# A helical minibinder against a DUF1244 protein

The target is a DUF1244 domain-containing protein from Gammaproteobacteria, possibly represented here by a single domain. Its binding site is largely helical, with some loop residues, and mixes hydrophobic, polar and charged side chains. The binder is a 93-residue miniprotein.

Target sequence: MDEHTQIELEAAAFRHLVGFLQEKTDVQNIDLMNLAGFCRNCLSKWYMAAAEERGITLDYEEAREII

Starting binder: SRRFVRLARRLLRIERRYSDSPEMKRIVRKLRRAIRRGDPLAITDAALEAYNDMRDAAEKEPGDRRIRRFYRRYKRLFEKLVPEYYEIRRRNQ

This is the structural model for those sequences.
């Protein structure tokens, strides 16, 4: 499998994870944090960090809208 | 709960002294608004954001004693806030 395809698969899995967590409206971020050590806000922060590494300027609100 | 709100105000005080970064300023405003509304979930969510920011900073710069001190202080109070939130949530069910 080439790197391009690998990246596409990872992006698809990430988008699925985001949607899955959005649909879990009865699971609060504090519940996720207590159980797993991360919450939905962490996904936005990780996205921002990846953008920063690539010279793309995002703020937190822009990242939250994507996630 | 008087203890919940008192803990929230102490957390707010730490956040204001910790950093003037735009992200921390946004979190400070969010927590202040949540306290004014008396919204336990909004308070807990805002406090969690600051907790994560301080934890991430402490992990990124483990030798920075100032960051570590603020993180330890914040974490100690946040760990007291969380059980209070769950008690409020339980009572409202």
């Amino acid at each position: 499998m080439d790197e391009h395809t690998q990246i596409e698969l990872e992006a698809a899995a990430f988008r699925h994870l985001v949607g899955f967590l959005q649909e879990k409206t009865d699971v609060q971020n504090i519940d996720l944090m207590n159980l797993a050590g991360f919450c939905r806000n962490c996904l936005s922060k990780w996205y921002m960090a990846a953008a920063e590494e690539r010279g793309i300027t995002l703020d937190y609100e822009e990242a939250r809208e994507i996630i | 709960s008087r203890r919940f709100v008192r803990l929230a105000r102490r957390l707010l005080r730490i956040e204001r002294r910790y950093s003037d970064s735009p992200e921390m300023k946004r979190i400070v405003r969010k927590l202040r608004r949540a306290i004014r509304r008396g919204d336990p979930l909004a308070i807990t969510d805002a406090a969690l954001e600051a907790y994560n920011d301080m934890r991430d900073a402490a992990e990124k710069e483990p030798g920075d004693r100032r960051i570590r001190r603020f993180y330890r202080r914040y974490k100690r109070l946040f760990e007291k806030l969380v059980p209070e939130y769950y008690e409020i949530r339980r009572r409202n069910q």

All structures and binding outcomes here come from computation, not experiment. Each round alters the current lead, initially the starting binder, and is compared with it.

## Helices 3 and 4 and the surface around target Ile30

Round 1 changes Glu49 to Lys, and the computed result is much weaker binding. Glu49, on binder helix 3, rests against target Asn41. The variant has no reliable pose, but the reversed charge may be unwelcome near target Arg64.

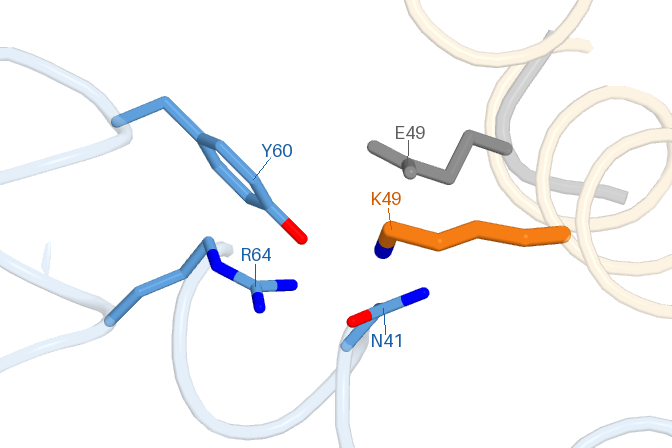
Glu49 to Lys, overlaid on the earlier design's pose, with the old side chain gray, the new one orange and target Asn41, Tyr60 and Arg64 blue. Each close-up shows one of several predicted models, with close polar atoms joined by dashes; only those that persist from model to model count as bonds in the text.

In round 2, Val82 to Leu is predicted to be unfavorable for binding. Val82, on helix 4, is among the binder side chains surrounding target Ile30. Leucine is also hydrophobic, yet the model cannot place the variant with confidence, which suggests that shape matters here too.

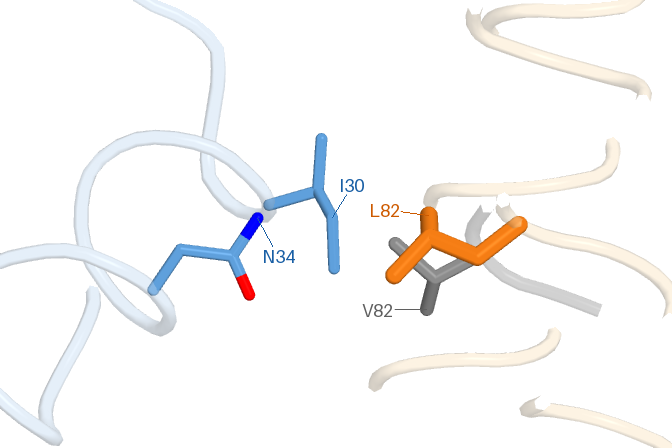
Val82 to Leu, beside target Ile30 and Asn34.

The round 3 variant, Asp56 to Glu with Arg89 to Lys, is expected to bind much worse. Asp56, on helix 3, forms a salt bridge with target Lys45. Arg89, on helix 4, forms one with target Asp31, while packing against and hydrogen-bonding to target Gln28. Both changes conserve charge, so geometry may be at fault, but the pose is uncertain and their effects cannot be separated.

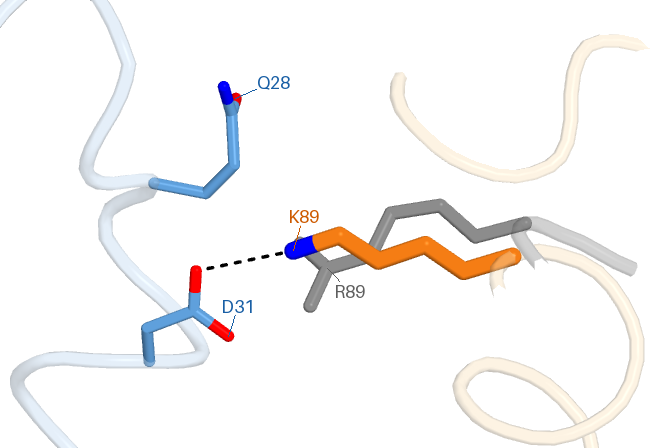
Arg89 to Lys, beside target Gln28 and Asp31.

With Arg89 to Tyr in place in round 4, the binder is predicted to underperform the current lead. No dependable pose emerges. Tyrosine can pack and donate a hydrogen bond, but it has no positive charge to offer target Asp31.

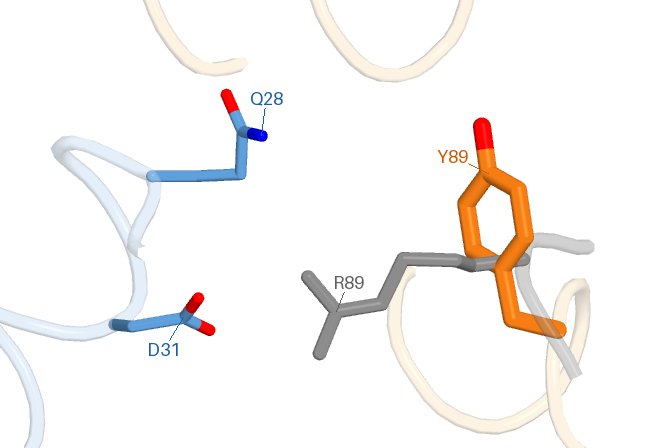
Arg89 to Tyr, beside target Gln28 and Asp31.

Following Tyr86 to Trp in round 5, the modelled complex shows severely impaired binding. Tyr86, on helix 4, lies against target Ile30 and hydrogen-bonds to target Asp31 and Asn34. Tryptophan's placement is unresolved, but its larger ring system, lacking a hydroxyl, probably cannot do both jobs.

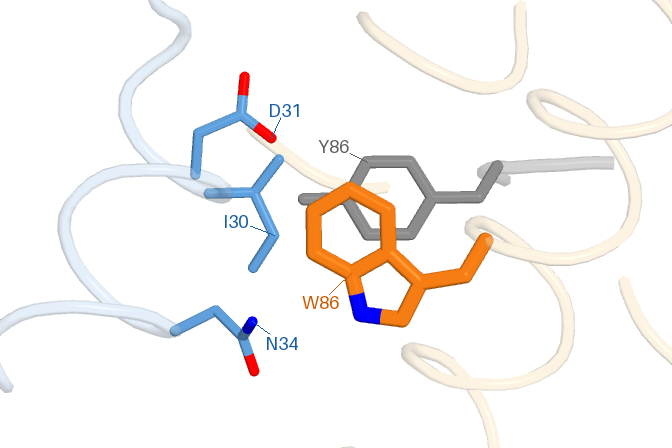
Tyr86 to Trp, beside target Ile30, Asp31 and Asn34.

Round 6 pairs Leu48 to Tyr with Arg55 to Gly, and the computation gives much weaker binding. On helix 3, Leu48 nestles against target Asn29, Ile30 and Met33, while Arg55 only grazes target Met33 and Gly37. Tyrosine could crowd the interface and glycine could loosen the helix; this round, with no credible pose, cannot distinguish the two.

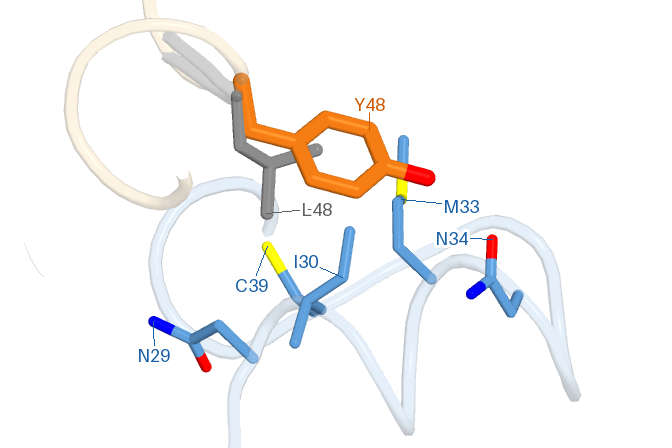
Leu48 to Tyr, beside target Asn29, Ile30, Met33, Asn34 and Cys39.

In round 7, Arg89 to Leu is predicted to be strongly unfavorable, and the variant's position on the target is uncertain. Leucine can supply neither the salt bridge to target Asp31 nor the hydrogen bond to target Gln28. The starting binder remains the current lead.

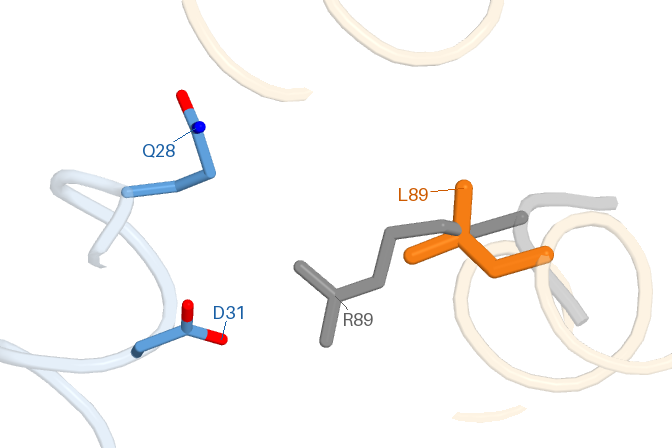
Arg89 to Leu, beside target Gln28 and Asp31.

## The target's cysteine patch and its flanks

The round 8 variant, Arg26 to Lys with Asn52 to Met, is predicted to bind better. On helix 3, Asn52 only skims target Met33, Cys39, Cys42 and Lys45, whereas Met52 packs against target Met33, Cys39 and Asn41. Binder Arg55 also settles onto target Met33. On helix 2, Lys26 gives up the arginine's packing on target Tyr60 and its salt bridge to target Glu61.

Better filling of a sulfur-rich, largely nonpolar patch is a plausible explanation, although neither change is tested alone. Both are carried forward in the new lead.

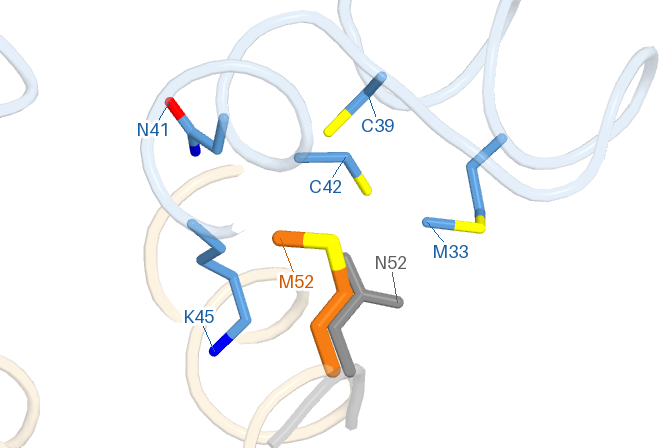
Asn52 to Met, beside target Met33, Cys39, Asn41, Cys42 and Lys45.

With Val82 to Glu and Arg89 to Asn in round 9, the binder is expected to fall far short of the current lead. No pose is trustworthy. One change brings a charge up to hydrophobic target Ile30 and the other removes the partner of target Asp31, so either could be responsible.

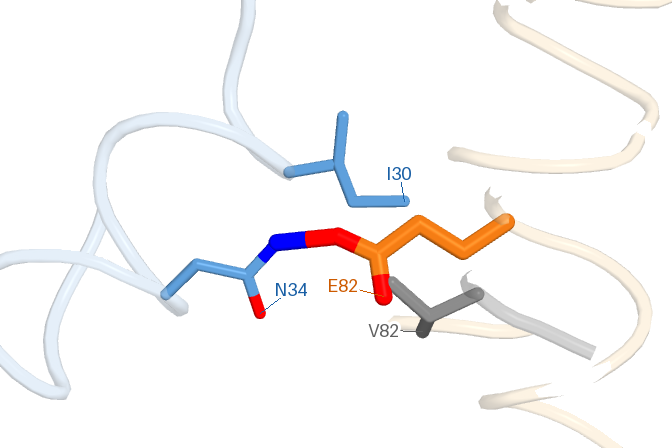
Val82 to Glu, beside target Ile30 and Asn34.

Following Arg89 to Lys, made alone in round 10, the complex shows impaired predicted binding. Lysine keeps the salt bridge to target Asp31 but loses both the packing and the hydrogen bond with target Gln28. Binder Tyr85 loses its own hydrogen bond to that glutamine, and binder Arg55 leaves target Met33 and Gly37, although Met52 gains contact with target Lys45. Charge alone seems insufficient: arginine's broad guanidinium group can engage neighboring partners at once.

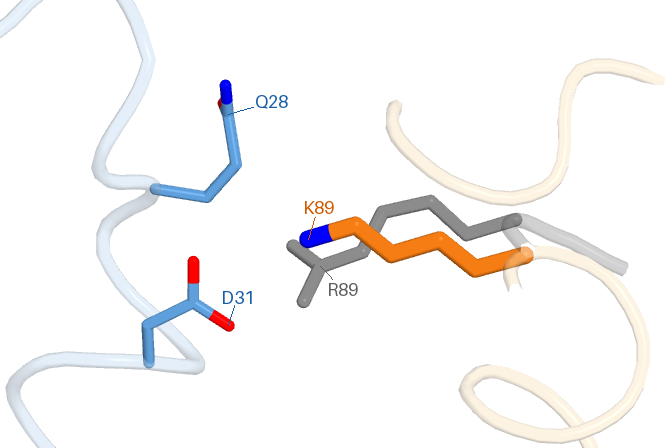
Arg89 to Lys, beside target Gln28 and Asp31.

Round 11 changes Met52 to Val, and the computed result is tighter binding. Valine keeps the contact with target Asn41 and trades target Met33 and Cys39 for Cys42. Elsewhere, binder Leu48 reaches target Cys39, Glu49 hydrogen-bonds to target Tyr60, and Lys26 packs against target Glu61, while Asp56 loses its salt bridge to target Lys45. A compact hydrophobic side chain may let its neighbors seat more closely. This variant becomes the current lead.

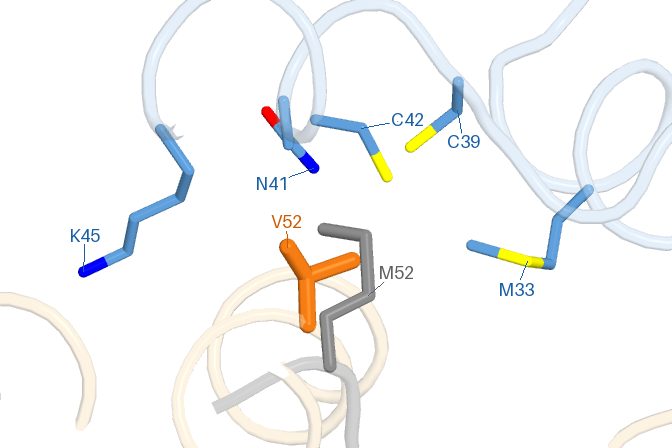
Met52 to Val, beside target Met33, Cys39, Asn41, Cys42 and Lys45.

In round 12, Asp53 to Asn is predicted to be favorable for binding. Asp53, on helix 3, packs against target Lys45 and forms a salt bridge with it; the neutral asparagine hardly meets it. Binder Ile27 gains contact with target Tyr60. These contacts do not readily explain the gain, though exposed salt bridges often contribute little once the cost of shedding water is paid. Asn53 is carried forward.

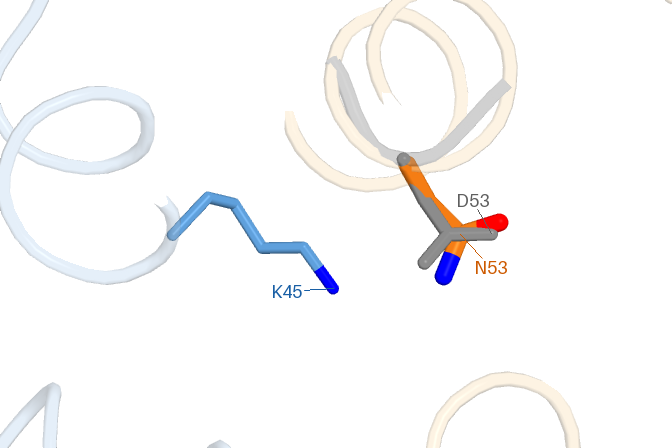
Asp53 to Asn, beside target Lys45.

## Around target Gln28, Ile30 and Met33

The round 13 variant, Thr44 to Met, is expected to bind about as well as the current lead. Either side chain packs against target Ile30 from helix 3, so the extra length finds no new partner. The contact between binder Ile27 and target Tyr60 disappears without evident cost. The lead keeps Thr44.

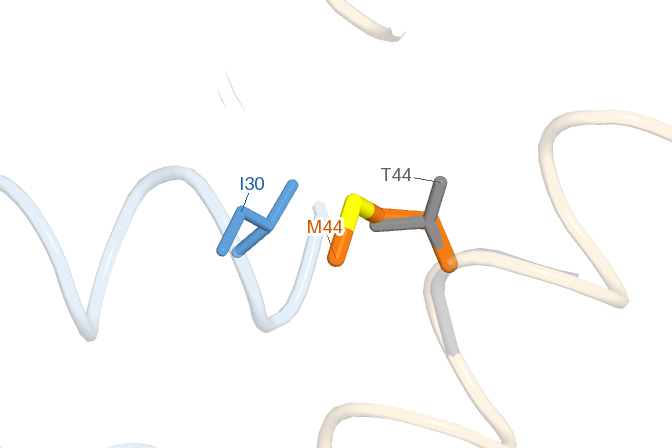
Thr44 to Met, beside target Ile30.

With Phe4 to Ala and Leu41 to Arg in round 14, the binder appears in the model to match the current lead. Position 4, on helix 1, makes no lasting target contact in either form. On helix 3, Arg41 leans on target Gln28 as leucine does, perhaps through its aliphatic stem. Binder Lys26 slips off target Glu61. Neither change is kept.

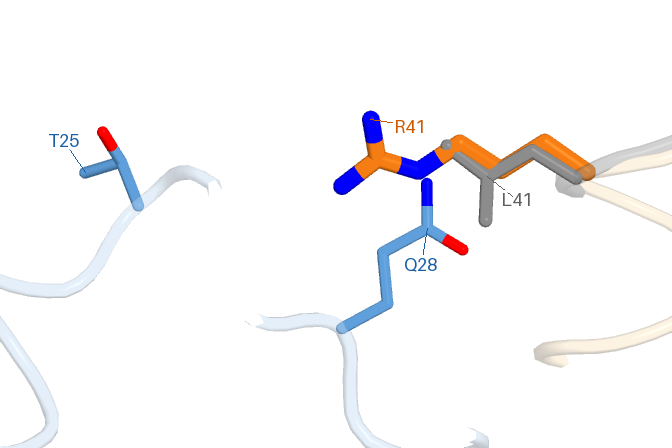
Leu41 to Arg, beside target Thr25 and Gln28.

Following Tyr51 to Lys and Phe78 to His in round 15, the modelled complex shows impaired binding. Tyr51, on helix 3, covers target Met33, but lysine finds no consistent partner. Phe78, on helix 4, packs against target Ile30, which histidine only brushes.

Binder Arg55 also leaves target Met33, and the salt bridges from binder Glu23 to target Lys45 and binder Lys30 to target Glu61 break. New contacts from binder Glu49 to target Asn41 and binder Asn53 to target Lys45 do not compensate. Lost hydrophobic cover is a likely cause, though each change's share is unknown.

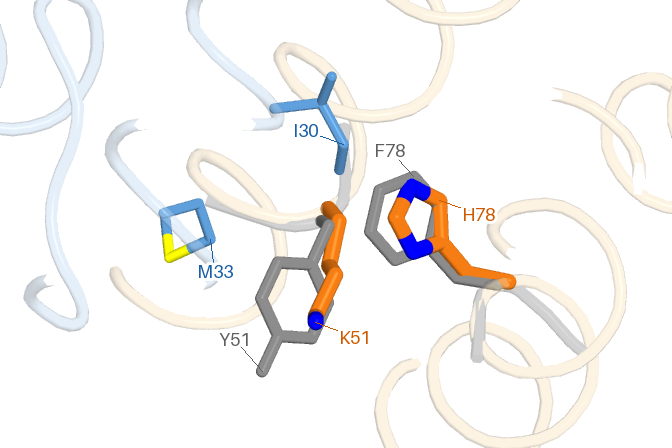
Tyr51 to Lys and Phe78 to His, beside target Ile30 and Met33.

## The middle of helix 3

Round 16 makes Leu48 to Tyr alone, and the computed binding is much weaker. In the current lead, Leu48 sits among target Asn29, Ile30, Met33 and Cys39. The variant cannot be positioned reliably, consistent with a space too snug for a rigid, hydroxyl-bearing ring. This change could by itself account for round 6.

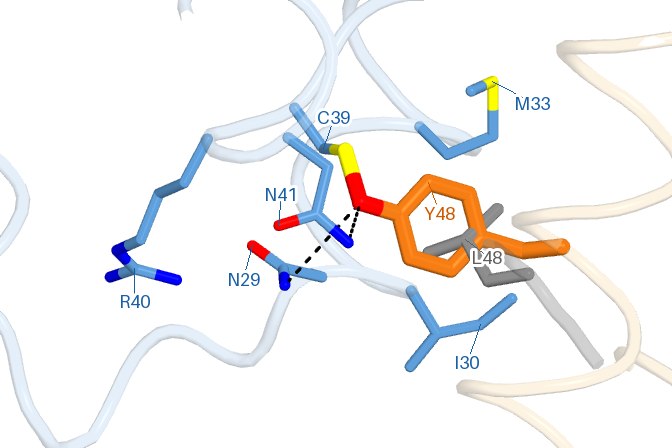
Leu48 to Tyr, beside target Asn29, Ile30, Met33, Cys39, Arg40 and Asn41.

In round 17, Glu49 to Thr is predicted to be strongly unfavorable. Glu49, though close to the like-charged target Glu61, now forms a salt bridge with target Arg64 and a hydrogen bond with target Tyr60. Threonine still packs against that tyrosine and hydrogen-bonds to target Asn41, but loses both of those polar links. Binder Ile27 also leaves target Tyr60, and binder Lys30 loses its salt bridge to target Glu61. Together with round 1, this suggests a need for an acidic side chain.

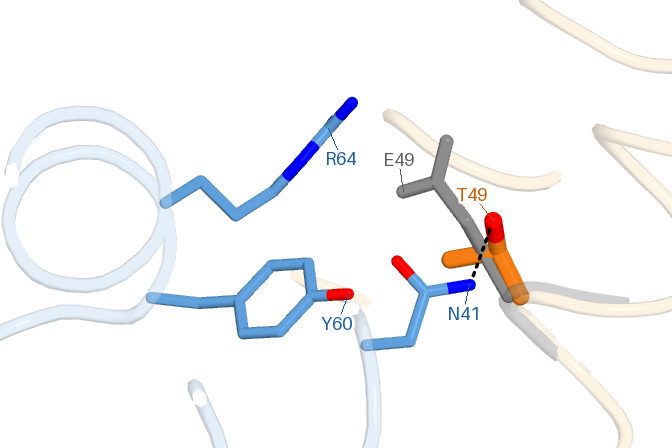
Glu49 to Thr, beside target Asn41, Tyr60 and Arg64.

## The interface as a whole

The best design is the round 12 variant, which differs from the start by Arg26 to Lys, Asn52 to Val and Asp53 to Asn. Its interface is modelled with confidence, and its predicted binding is far better than the starting binder's.

Final binder: SRRFVRLARRLLRIERRYSDSPEMKKIVRKLRRAIRRGDPLAITDAALEAYVNMRDAAEKEPGDRRIRRFYRRYKRLFEKLVPEYYEIRRRNQ

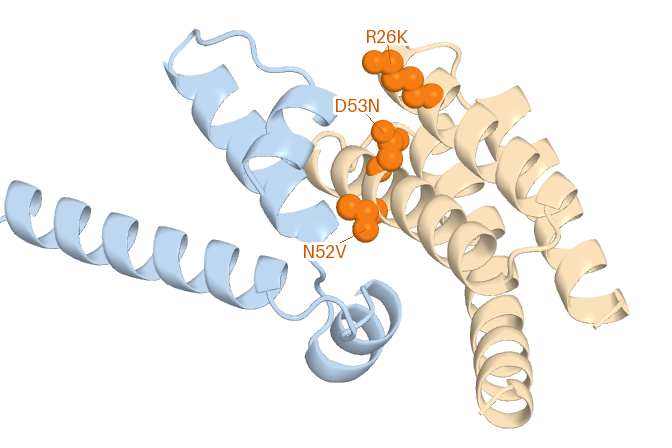
The final complex, with the target pale blue, the binder pale orange and side chains that differ from the start as orange spheres.

The predictions favor close-fitting hydrophobic cover over target Ile30, Met33 and the cysteine patch. On the binder, that means leucine at 48, valine at 52 and 82, and probably the aromatic rings of Tyr51 and Phe78. Around this core they favor specific polar partners: binder Glu49 for target Tyr60 and Arg64, Tyr86 for target Asp31 and Asn34, and Arg89 for target Gln28 and Asp31. Neutral asparagine is preferred to aspartate at binder position 53, while positions 4, 41 and 44 appear to tolerate the changes tried.

The changes to avoid, by these predictions, are added bulk at binder positions 48, 82 and 86, removal of the negative charge at 49, and replacement of Arg89, even by lysine.